# Mutating a nanobody against an Adhaeribacter thioredoxin family protein

A glutamate projects from a helix of the target, a thioredoxin family protein from Adhaeribacter, offering both a carboxylate for hydrogen bonds and a short carbon stem to rest against. The binder is a nanobody that lies along this helix.

Target sequence: MQYDYKHPLSQLQQTFTYSEYEALINSLLAENKTTGPDQHPKMVEYTQMNQVRMTRIARTTTLLPEVQEALAHLTRPLQWLVLTEAWCGDAAQNVPVLAKIAEASAGKIELKLLLRDENLELMDQYLTNGTRSIPKLICFDATTGQELGTWGPRPAAAQELYYAFKANPVGTKKEFIQNVQLWYARDRTNSLQHEMAQLLRNWH

Starting nanobody: EVQLVESGGGLVQTGDSLRLSCAASGSTFPIIIMAWFRQAPGKQRELVARVFISGSTYYADFAKVRFTISRDTAKQTVYLQMSSLRPEDTAVYYCAVFVGGDFYWGQGTQVTVSS

Predicted structure:
């Protein structure tokens, strides 16, 4: 099954490389701001915590052999669009790893980051169970513009924690969020990398 | 170590133009953002403009019409061309650069606009 091209790449709002996104976050934090329209101090606090997370993950993550093998077998150039926001915890956990994978592709994968709240028409074409959940990766064949697939907002095991909580809320929302963060800490990026290796083999 | 040297500030009259410059040195990494911030007495520091390594620019609303940011990559220098200056533009103007995972700040240069 092939996906129809849903949004021309040339009509996107401002896009960022990962380095530009990291720089943007730090520039906004220097004036006590975050991305998006909600500038509540708590959102800025989340952004400060996420900046530290992103830095640590980018520094410490080692790509699994299966990811490197999948990259070596890519036969076509890919364009990755990733919808994100600086205050989003799942984005902070996953986007740095996606950036490392794209960098390791030696130019076969071009990563462009987009702010969700500046690209809502696009976001609404890529909902997760009816929600504007981020991060959301959309993969295109860079030569043809054909959409090849998506990933997000989180690894399947983490997503199951969200489904279980929604179906039977036990404990506080804060305790649930802490459990998700603990899951990421124990997983050490392995689940995302396994899922991306599988997707990359499908997108070769 | 990254060092920033700002110049071009001073006292001018309403309606004058002024060009600030800031030269960066001491980094072996690409500078991802070069930016100008300002801080007026009793106000919080605010972004004036930034330019990404890609060449993309962003301006605060008050700067969009009257100010132009540009960078010279070969000289590692950022400029702020300010036109039609007003008394409310009076502030200390700070150069800032993002490089090697951190922001670095200049000491600031005073711009004073008299009536």
């Amino acid at each position: 099954m092939q996906y129809d091209y849903k949004h021309p790449l040339s009509q996107l709002q401002q896009t960022f490389t990962y380095s530009e996104y990291e720089a943007l976050i730090n520039s906004l934090l220097a004036e006590n701001k975050t991305t998006g329209p909600d500038q509540h101090p708590k959102m800025v606090e989340y952004t400060q915590m996420n900046q530290v997370r992103m830095t640590r993950i980018a520094r410490t993550t080692t790509l699994l052999p299966e990811v490197q093998e999948a990259l070596a077998h890519l036969t076509r150039p890919l364009q990755w669009l990733v919808l994100t926001e600086a205050w989003c915890g799942d984005a902070a956990q996953n986007v740095p790893v996606l950036a490392k994978i794209a960098e390791a592709s030696a130019g076969k994968i071009e990563l462009k980051l987009l702010l969700r709240d500046e690209n809502l028409e696009l976001m609404d074409q890529y909902l997760t169970n009816g929600t504007r959940s981020i991060p959301k990766l959309i993969c295109f064949d860079a030569t043809t513009g054909q959409e090849l697939g998506t990933w997000g907002p989180r690894p399947a095991a983490a997503q199951e924690l969200y489904y279980a909580f929604k179906a039977n809320p036990v404990g506080t929302k804060k305790e649930f969020i802490q459990n998700v963060q603990l899951w990421y800490a124990r997983d050490r990026t392995n689940s995302l990398q396994h899922e991306m290796a599988q997707l990359l083999r499908n997108w070769h | 170590e990254v060092q920033l040297v700002e110049s071009g500030g001073g006292l001018v009259q309403t309606g004058d133009s002024l060009r600030l410059s800031c030269a960066a040195s001491g980094s072996t990494f690409p500078i991802i953002i070069m930016a100008w911030f300002r801080q007026a007495p009793g106000k919080q520091r605010e972004l004036v403009a930034r330019v990404f390594i890609s060449g993309s620019t962003y301006y605060a609303d008050f700067a969009k019409v009257r100010f132009t940011i540009s960078r010279d990559t070969a000289k590692q220098t950022v400029y702020l061309q300010m036109s039609s200056l007003r008394p409310e533009d009076t502030a200390v103007y700070y150069c800032a650069v993002f490089v090697g995972g951190d922001f670095y700040w200049g000491q600031g240069t005073q711009v004073t606009v008299s009536s």

Numbering runs sequentially along each chain, without an antibody scheme. All structures and outcomes here are computed predictions, plausible but untested by experiment.

The glutamate is target E20, on a helix running from about S19 to E31, with Q14 and F16 in a nearby loop. Each step mutates the nanobody and compares it with the reference, the best design so far, which is initially the starting sequence.

## Step 1: S54H

How does S54H change predicted binding to the target?

Result: It erodes binding severely. In the reference, S54 of CDR2 hydrogen-bonds to target E20. With histidine, the model finds no reliable placement for the nanobody. The ring may be too large to donate a hydrogen bond from where the small hydroxyl sits.

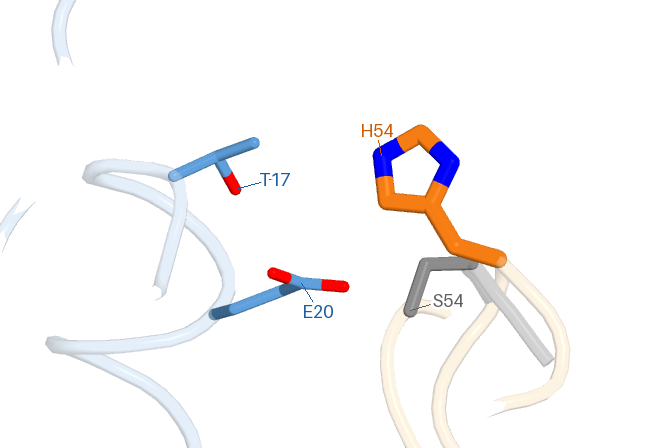
S54H overlaid on the reference pose near target T17 and E20, with the old side chain gray, the new one orange and target residues blue. Dashes in these pictures mark polar contacts in a single prediction; only those that persist from model to model count as bonds in the text.

## Step 2: D102E

If D102E goes into the binder, is the modelled complex more or less stable?

Result: More stable, and this design becomes the reference. The mutation lengthens a CDR3 side chain while keeping its negative charge. Neither aspartate nor glutamate touches the target consistently, so their contacts do not explain the gain.

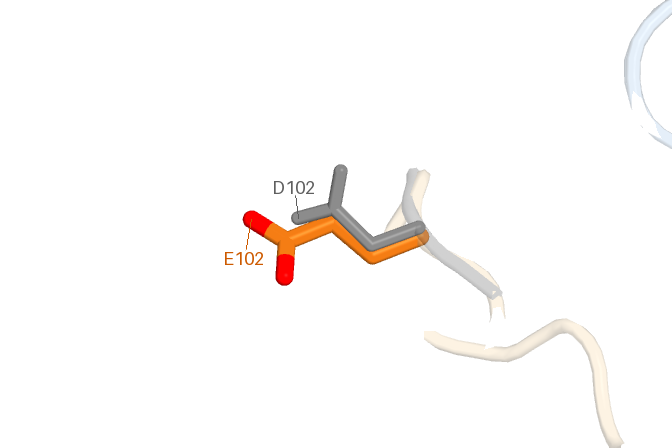
D102E, with no target residue near enough to draw.

## Step 3: S54N

Is predicted binding lower or higher after S54N?

Result: Much lower. In the current reference, S54 hydrogen-bonds to target E20 through both its backbone and its side chain. Asparagine is also a donor, yet it leaves the binding geometry uncertain. Its longer reach probably suits this close arrangement poorly.

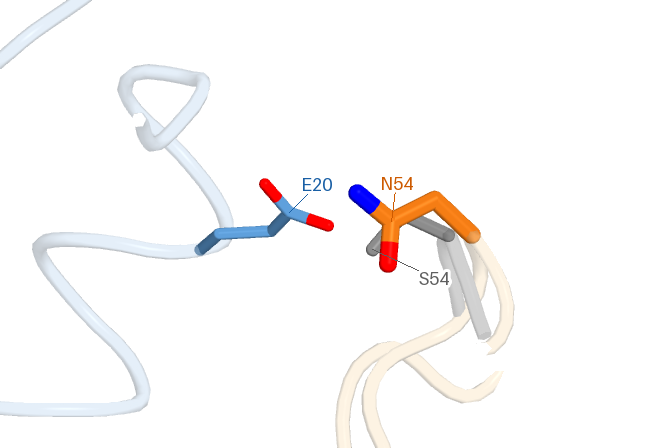
S54N overlaid on the reference pose, beside target E20.

## Step 4: F103L

What is F103L expected to do to binding?

Result: It weakens binding. F103 in CDR3 lies against target N26 and S27, whereas leucine only grazes A30.

The rest of the interface shifts too. Binder F37 picks up target E31 and binder R50 meets L24, but R50 loses its hydrogen bond to S27. Binder I32 and F98 also part from target S19 and E22, respectively. The flat ring seems to help seat the whole nanobody on the helix.

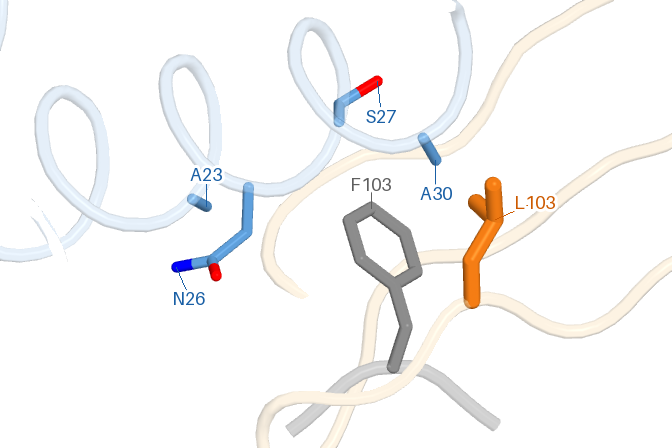
F103L with target A23, N26, S27 and A30.

## Step 5: R50Y

With R50Y in the binder, is the computed complex more or less stable?

Result: Far less stable. R50 in CDR2 hydrogen-bonds to target S27, and the tyrosine variant has no trustworthy docked structure. Tyrosine carries a hydroxyl, but its rigid ring probably cannot position a donor as the long, flexible arginine does.

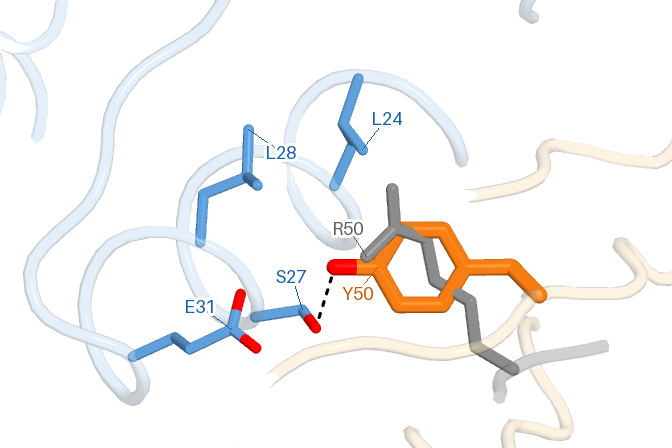
R50Y with target L24, S27, L28 and E31.

## Step 6: I32N

Does I32N lower or raise predicted binding?

Result: It lowers binding sharply. I32 in CDR1 nestles against target S19, E20 and A23 at the start of the helix. With asparagine, the model cannot settle on a complex. A polar amide is likely a poor cover for the alanine methyl and the glutamate stem.

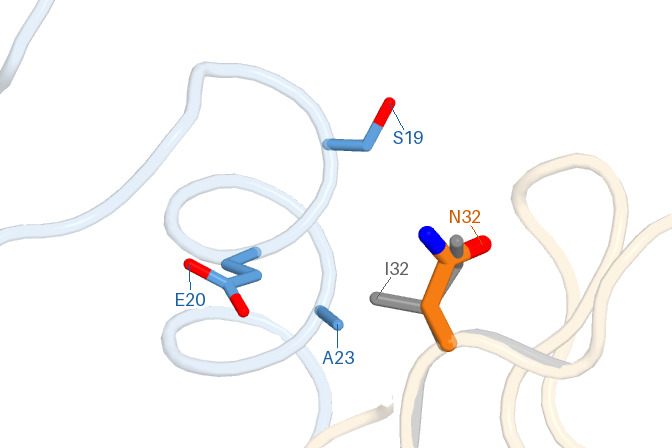
I32N overlaid on the reference pose, with target S19, E20 and A23.

## Step 7: F103W

How does F103W change binding in the model?

Result: It erodes binding badly. Phenylalanine's fit against target N26 and S27 gives way to an ill-defined complex, even though tryptophan is also aromatic. Since leucine loses ground too, this position appears to select for both size and shape.

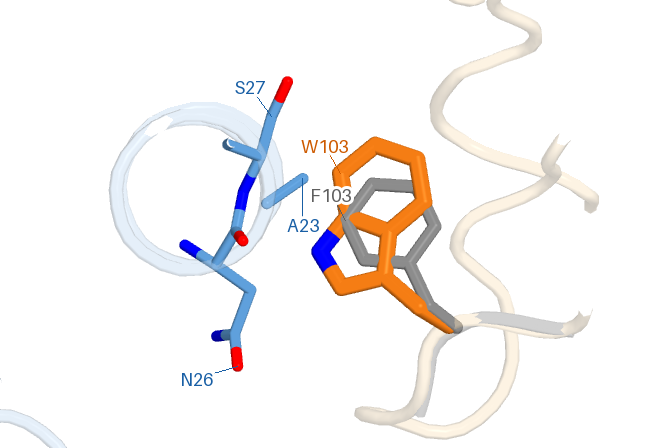
F103W overlaid on the reference pose, with target A23, N26 and S27.

## Step 8: S54K

Would S54K make the predicted complex more or less stable?

Result: Much less stable. Lysine could in principle form a salt bridge with target E20, but no dependable arrangement replaces the serine's hydrogen bonds. As with histidine and asparagine, the likely problem is size. An opposite charge helps only if it can be placed near its partner.

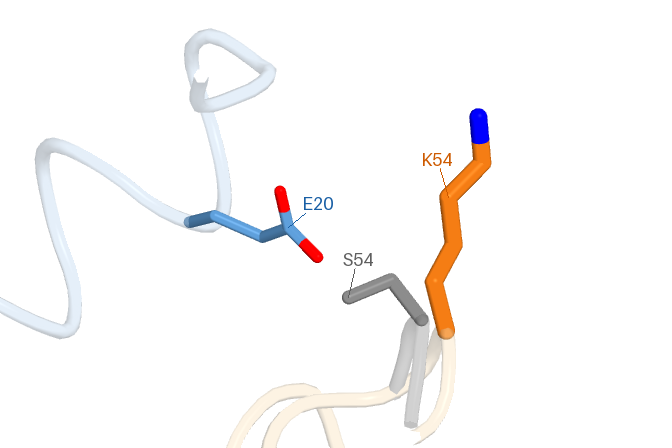
S54K overlaid on the reference pose, beside target E20.

## Step 9: F52M

Is computed binding lower or higher after F52M?

Result: Far lower. F52 in CDR2 sits against target F16, L24 and E20, a largely nonpolar patch where loop meets helix. Methionine is hydrophobic too, yet the nanobody's position becomes unclear. A flexible chain probably cannot replace the broad, rigid ring.

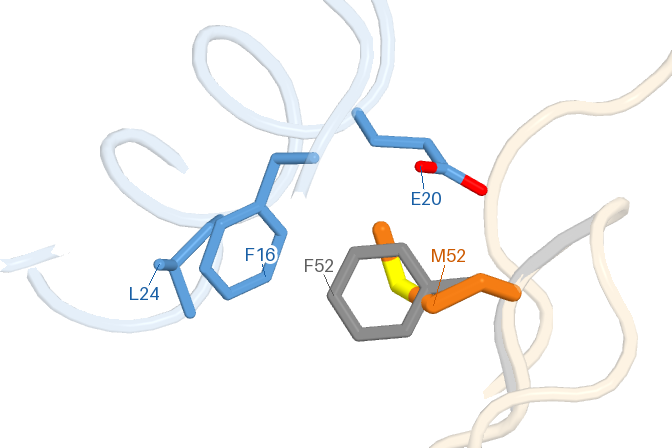
F52M overlaid on the reference pose, with target F16, E20 and L24.

## Step 10: F98D

Briefly, what is the predicted effect of F98D on binding?

Result: A large loss. F98 in CDR3 covers target E22, A23 and N26. Aspartate keeps the A23 contact and hydrogen-bonds to N26, but no longer touches E22. Nearby, the backbone of binder G101 also bonds to N26, while binder F103 gives up N26 and gains A30.

The new hydrogen bonds apparently cannot make up for the missing ring. Placing a negative charge near target E22 may add to the cost.

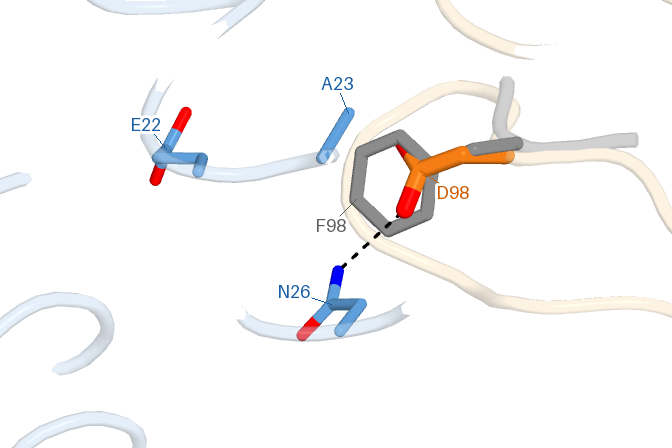
F98D with target E22, A23 and N26.

## Step 11: F98M

If the binder carries F98M, is the modelled complex more or less stable?

Result: Far less stable. Where phenylalanine spans target E22, A23 and N26, methionine yields no convincing bound structure. It is uncharged, so repulsion cannot account for both losses at this position. The shared cause is more likely the loss of a flat aromatic surface.

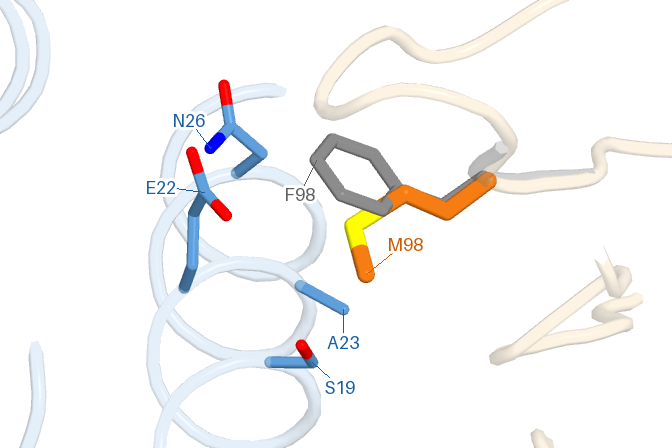
F98M overlaid on the reference pose, with target S19, E22, A23 and N26.

## Step 12: F52L

Is binding expected to be lower or higher after F52L?

Result: Much lower. With leucine in place of the ring that meets target F16, E20 and L24, the model cannot dock the nanobody with any certainty. Taken with methionine, this suggests that hydrophobicity alone is not enough here.

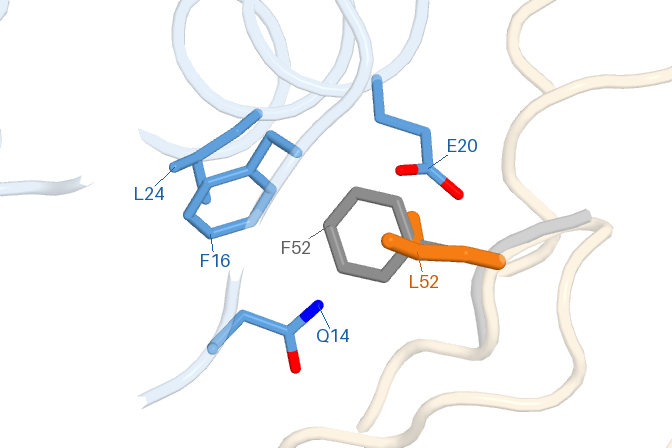
F52L overlaid on the reference pose, with target Q14, F16, E20 and L24.

## Step 13: T57I

How does T57I change predicted binding?

Result: It boosts binding greatly, and the design with D102E+T57I becomes the reference. Neither threonine nor isoleucine at this CDR2 position makes lasting contact with the target, so the cause is unclear. Swapping a hydroxyl for more hydrocarbon might steady the hairpin that carries binder F52 and S54, but that is conjecture.

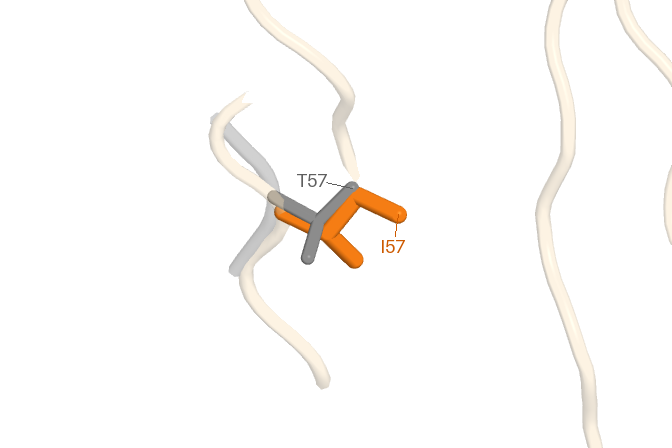
T57I, with no target residue close enough to show.

## Step 14: F52T

Would the computed complex be more or less stable with F52T?

Result: Much less stable. Threonine is small and partly polar, with little surface to offer target F16, E20 and L24, and no credible complex emerges. Like methionine and leucine, it points to a need for the phenyl ring.

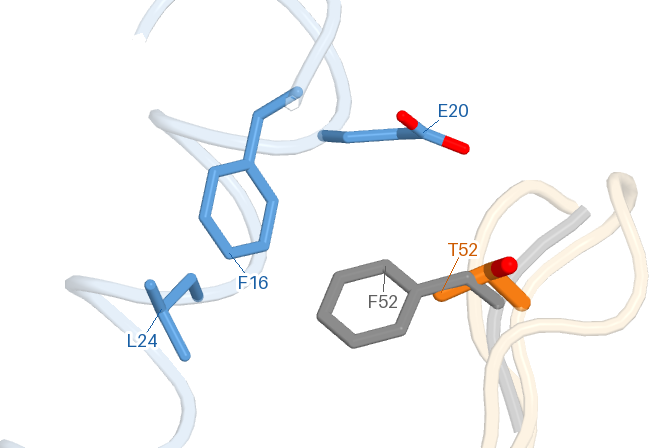
F52T overlaid on the reference pose, with target F16, E20 and L24.

## Step 15: R50L

Does predicted binding fall or rise after R50L?

Result: It falls steeply. Leucine cannot make arginine's hydrogen bond to target S27, and the bound arrangement is left unresolved. Although target L24 and L28 are nearby, this position seems to need a polar group on a long arm.

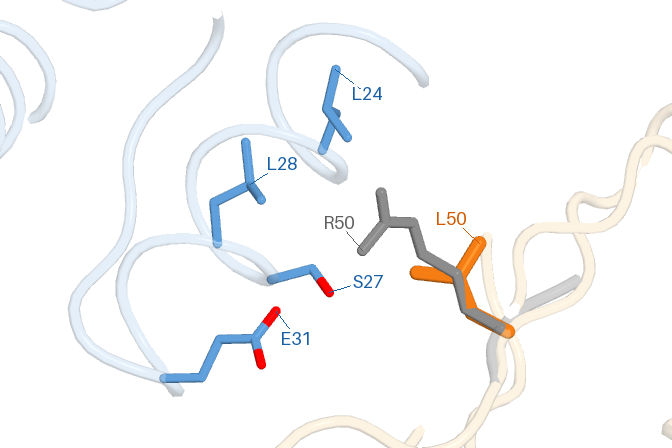
R50L overlaid on the reference pose, with target L24, S27, L28 and E31.

## Step 16: R50Y

How does R50Y change modelled binding now that the reference includes T57I?

Result: It erodes binding severely. As in step 5, replacing the arginine that bonds to target S27 leaves no reliable complex. The benefit of T57I does not compensate, which suggests that both backgrounds depend on R50.

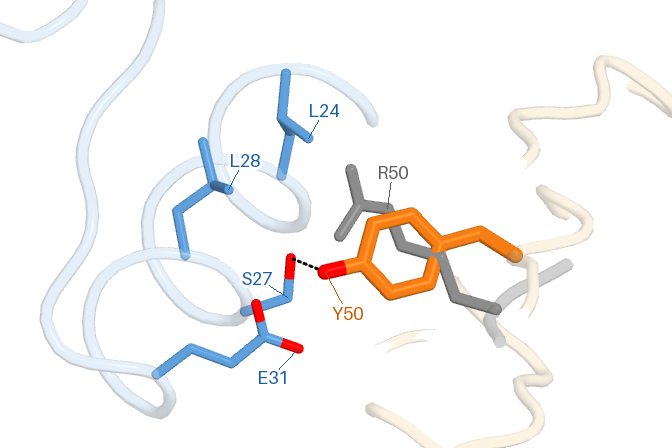
R50Y in the T57I background, with target L24, S27, L28 and E31.

## Step 17: I53T

Is predicted binding lower or higher after I53T?

Result: Far lower. In the reference, I53 of CDR2 leans on target E20, while threonine makes no persistent contact. Both side chains branch at the same carbon, so the loss probably reflects threonine's shorter reach and smaller nonpolar surface.

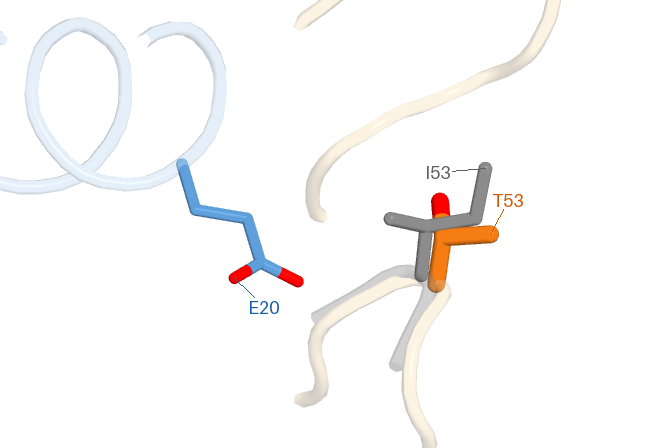
I53T beside target E20.

## What the target wants from a binder

The best design overall carries D102E+T57I. It is predicted to bind far better than the starting nanobody, and the model places its interface with confidence.

Final nanobody: EVQLVESGGGLVQTGDSLRLSCAASGSTFPIIIMAWFRQAPGKQRELVARVFISGSIYYADFAKVRFTISRDTAKQTVYLQMSSLRPEDTAVYYCAVFVGGEFYWGQGTQVTVSS

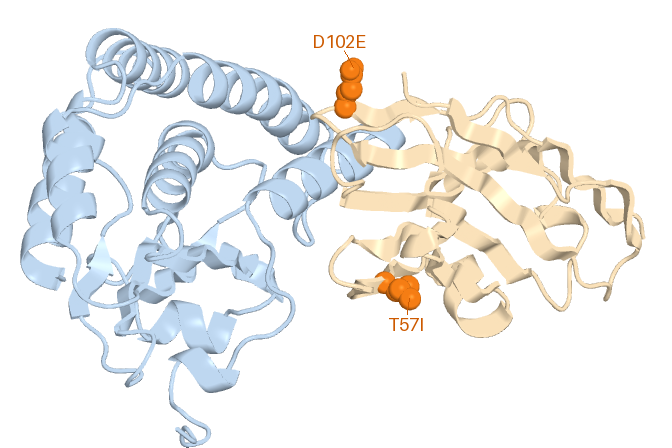
The whole final complex, with the target pale blue, the binder pale orange and the side chains of D102E+T57I as orange spheres.

The predictions favor a close fit around target E20. Binder S54 supplies hydrogen bonds from its hydroxyl and backbone, and larger donors are poor substitutes. Binder I32 and I53 supply nonpolar contact, which asparagine and threonine, respectively, fail to replace.

They also favor phenylalanine at binder positions 52, 98 and 103. F52 covers the target's F16 and L24 patch, F98 spans E22, A23 and N26, and F103 continues over N26 and S27. Binder R50 provides the long, flexible donor for S27.

Other contacts in the final model go untested by mutation. Binder I33 touches target A23, and S56 hydrogen-bonds to Q14. From the framework, F37 and W105 rest on target A30, R45 bonds to the A30 backbone, and the backbone of L47 bonds to E31.

The predictions argue against enlarging S54, exchanging the phenyl rings for aliphatic or polar side chains, widening F103 to tryptophan, or replacing R50 with leucine or tyrosine. They favor keeping these contacts intact and adding E102 and I57, which improve computed binding without any steady contact of their own with the target.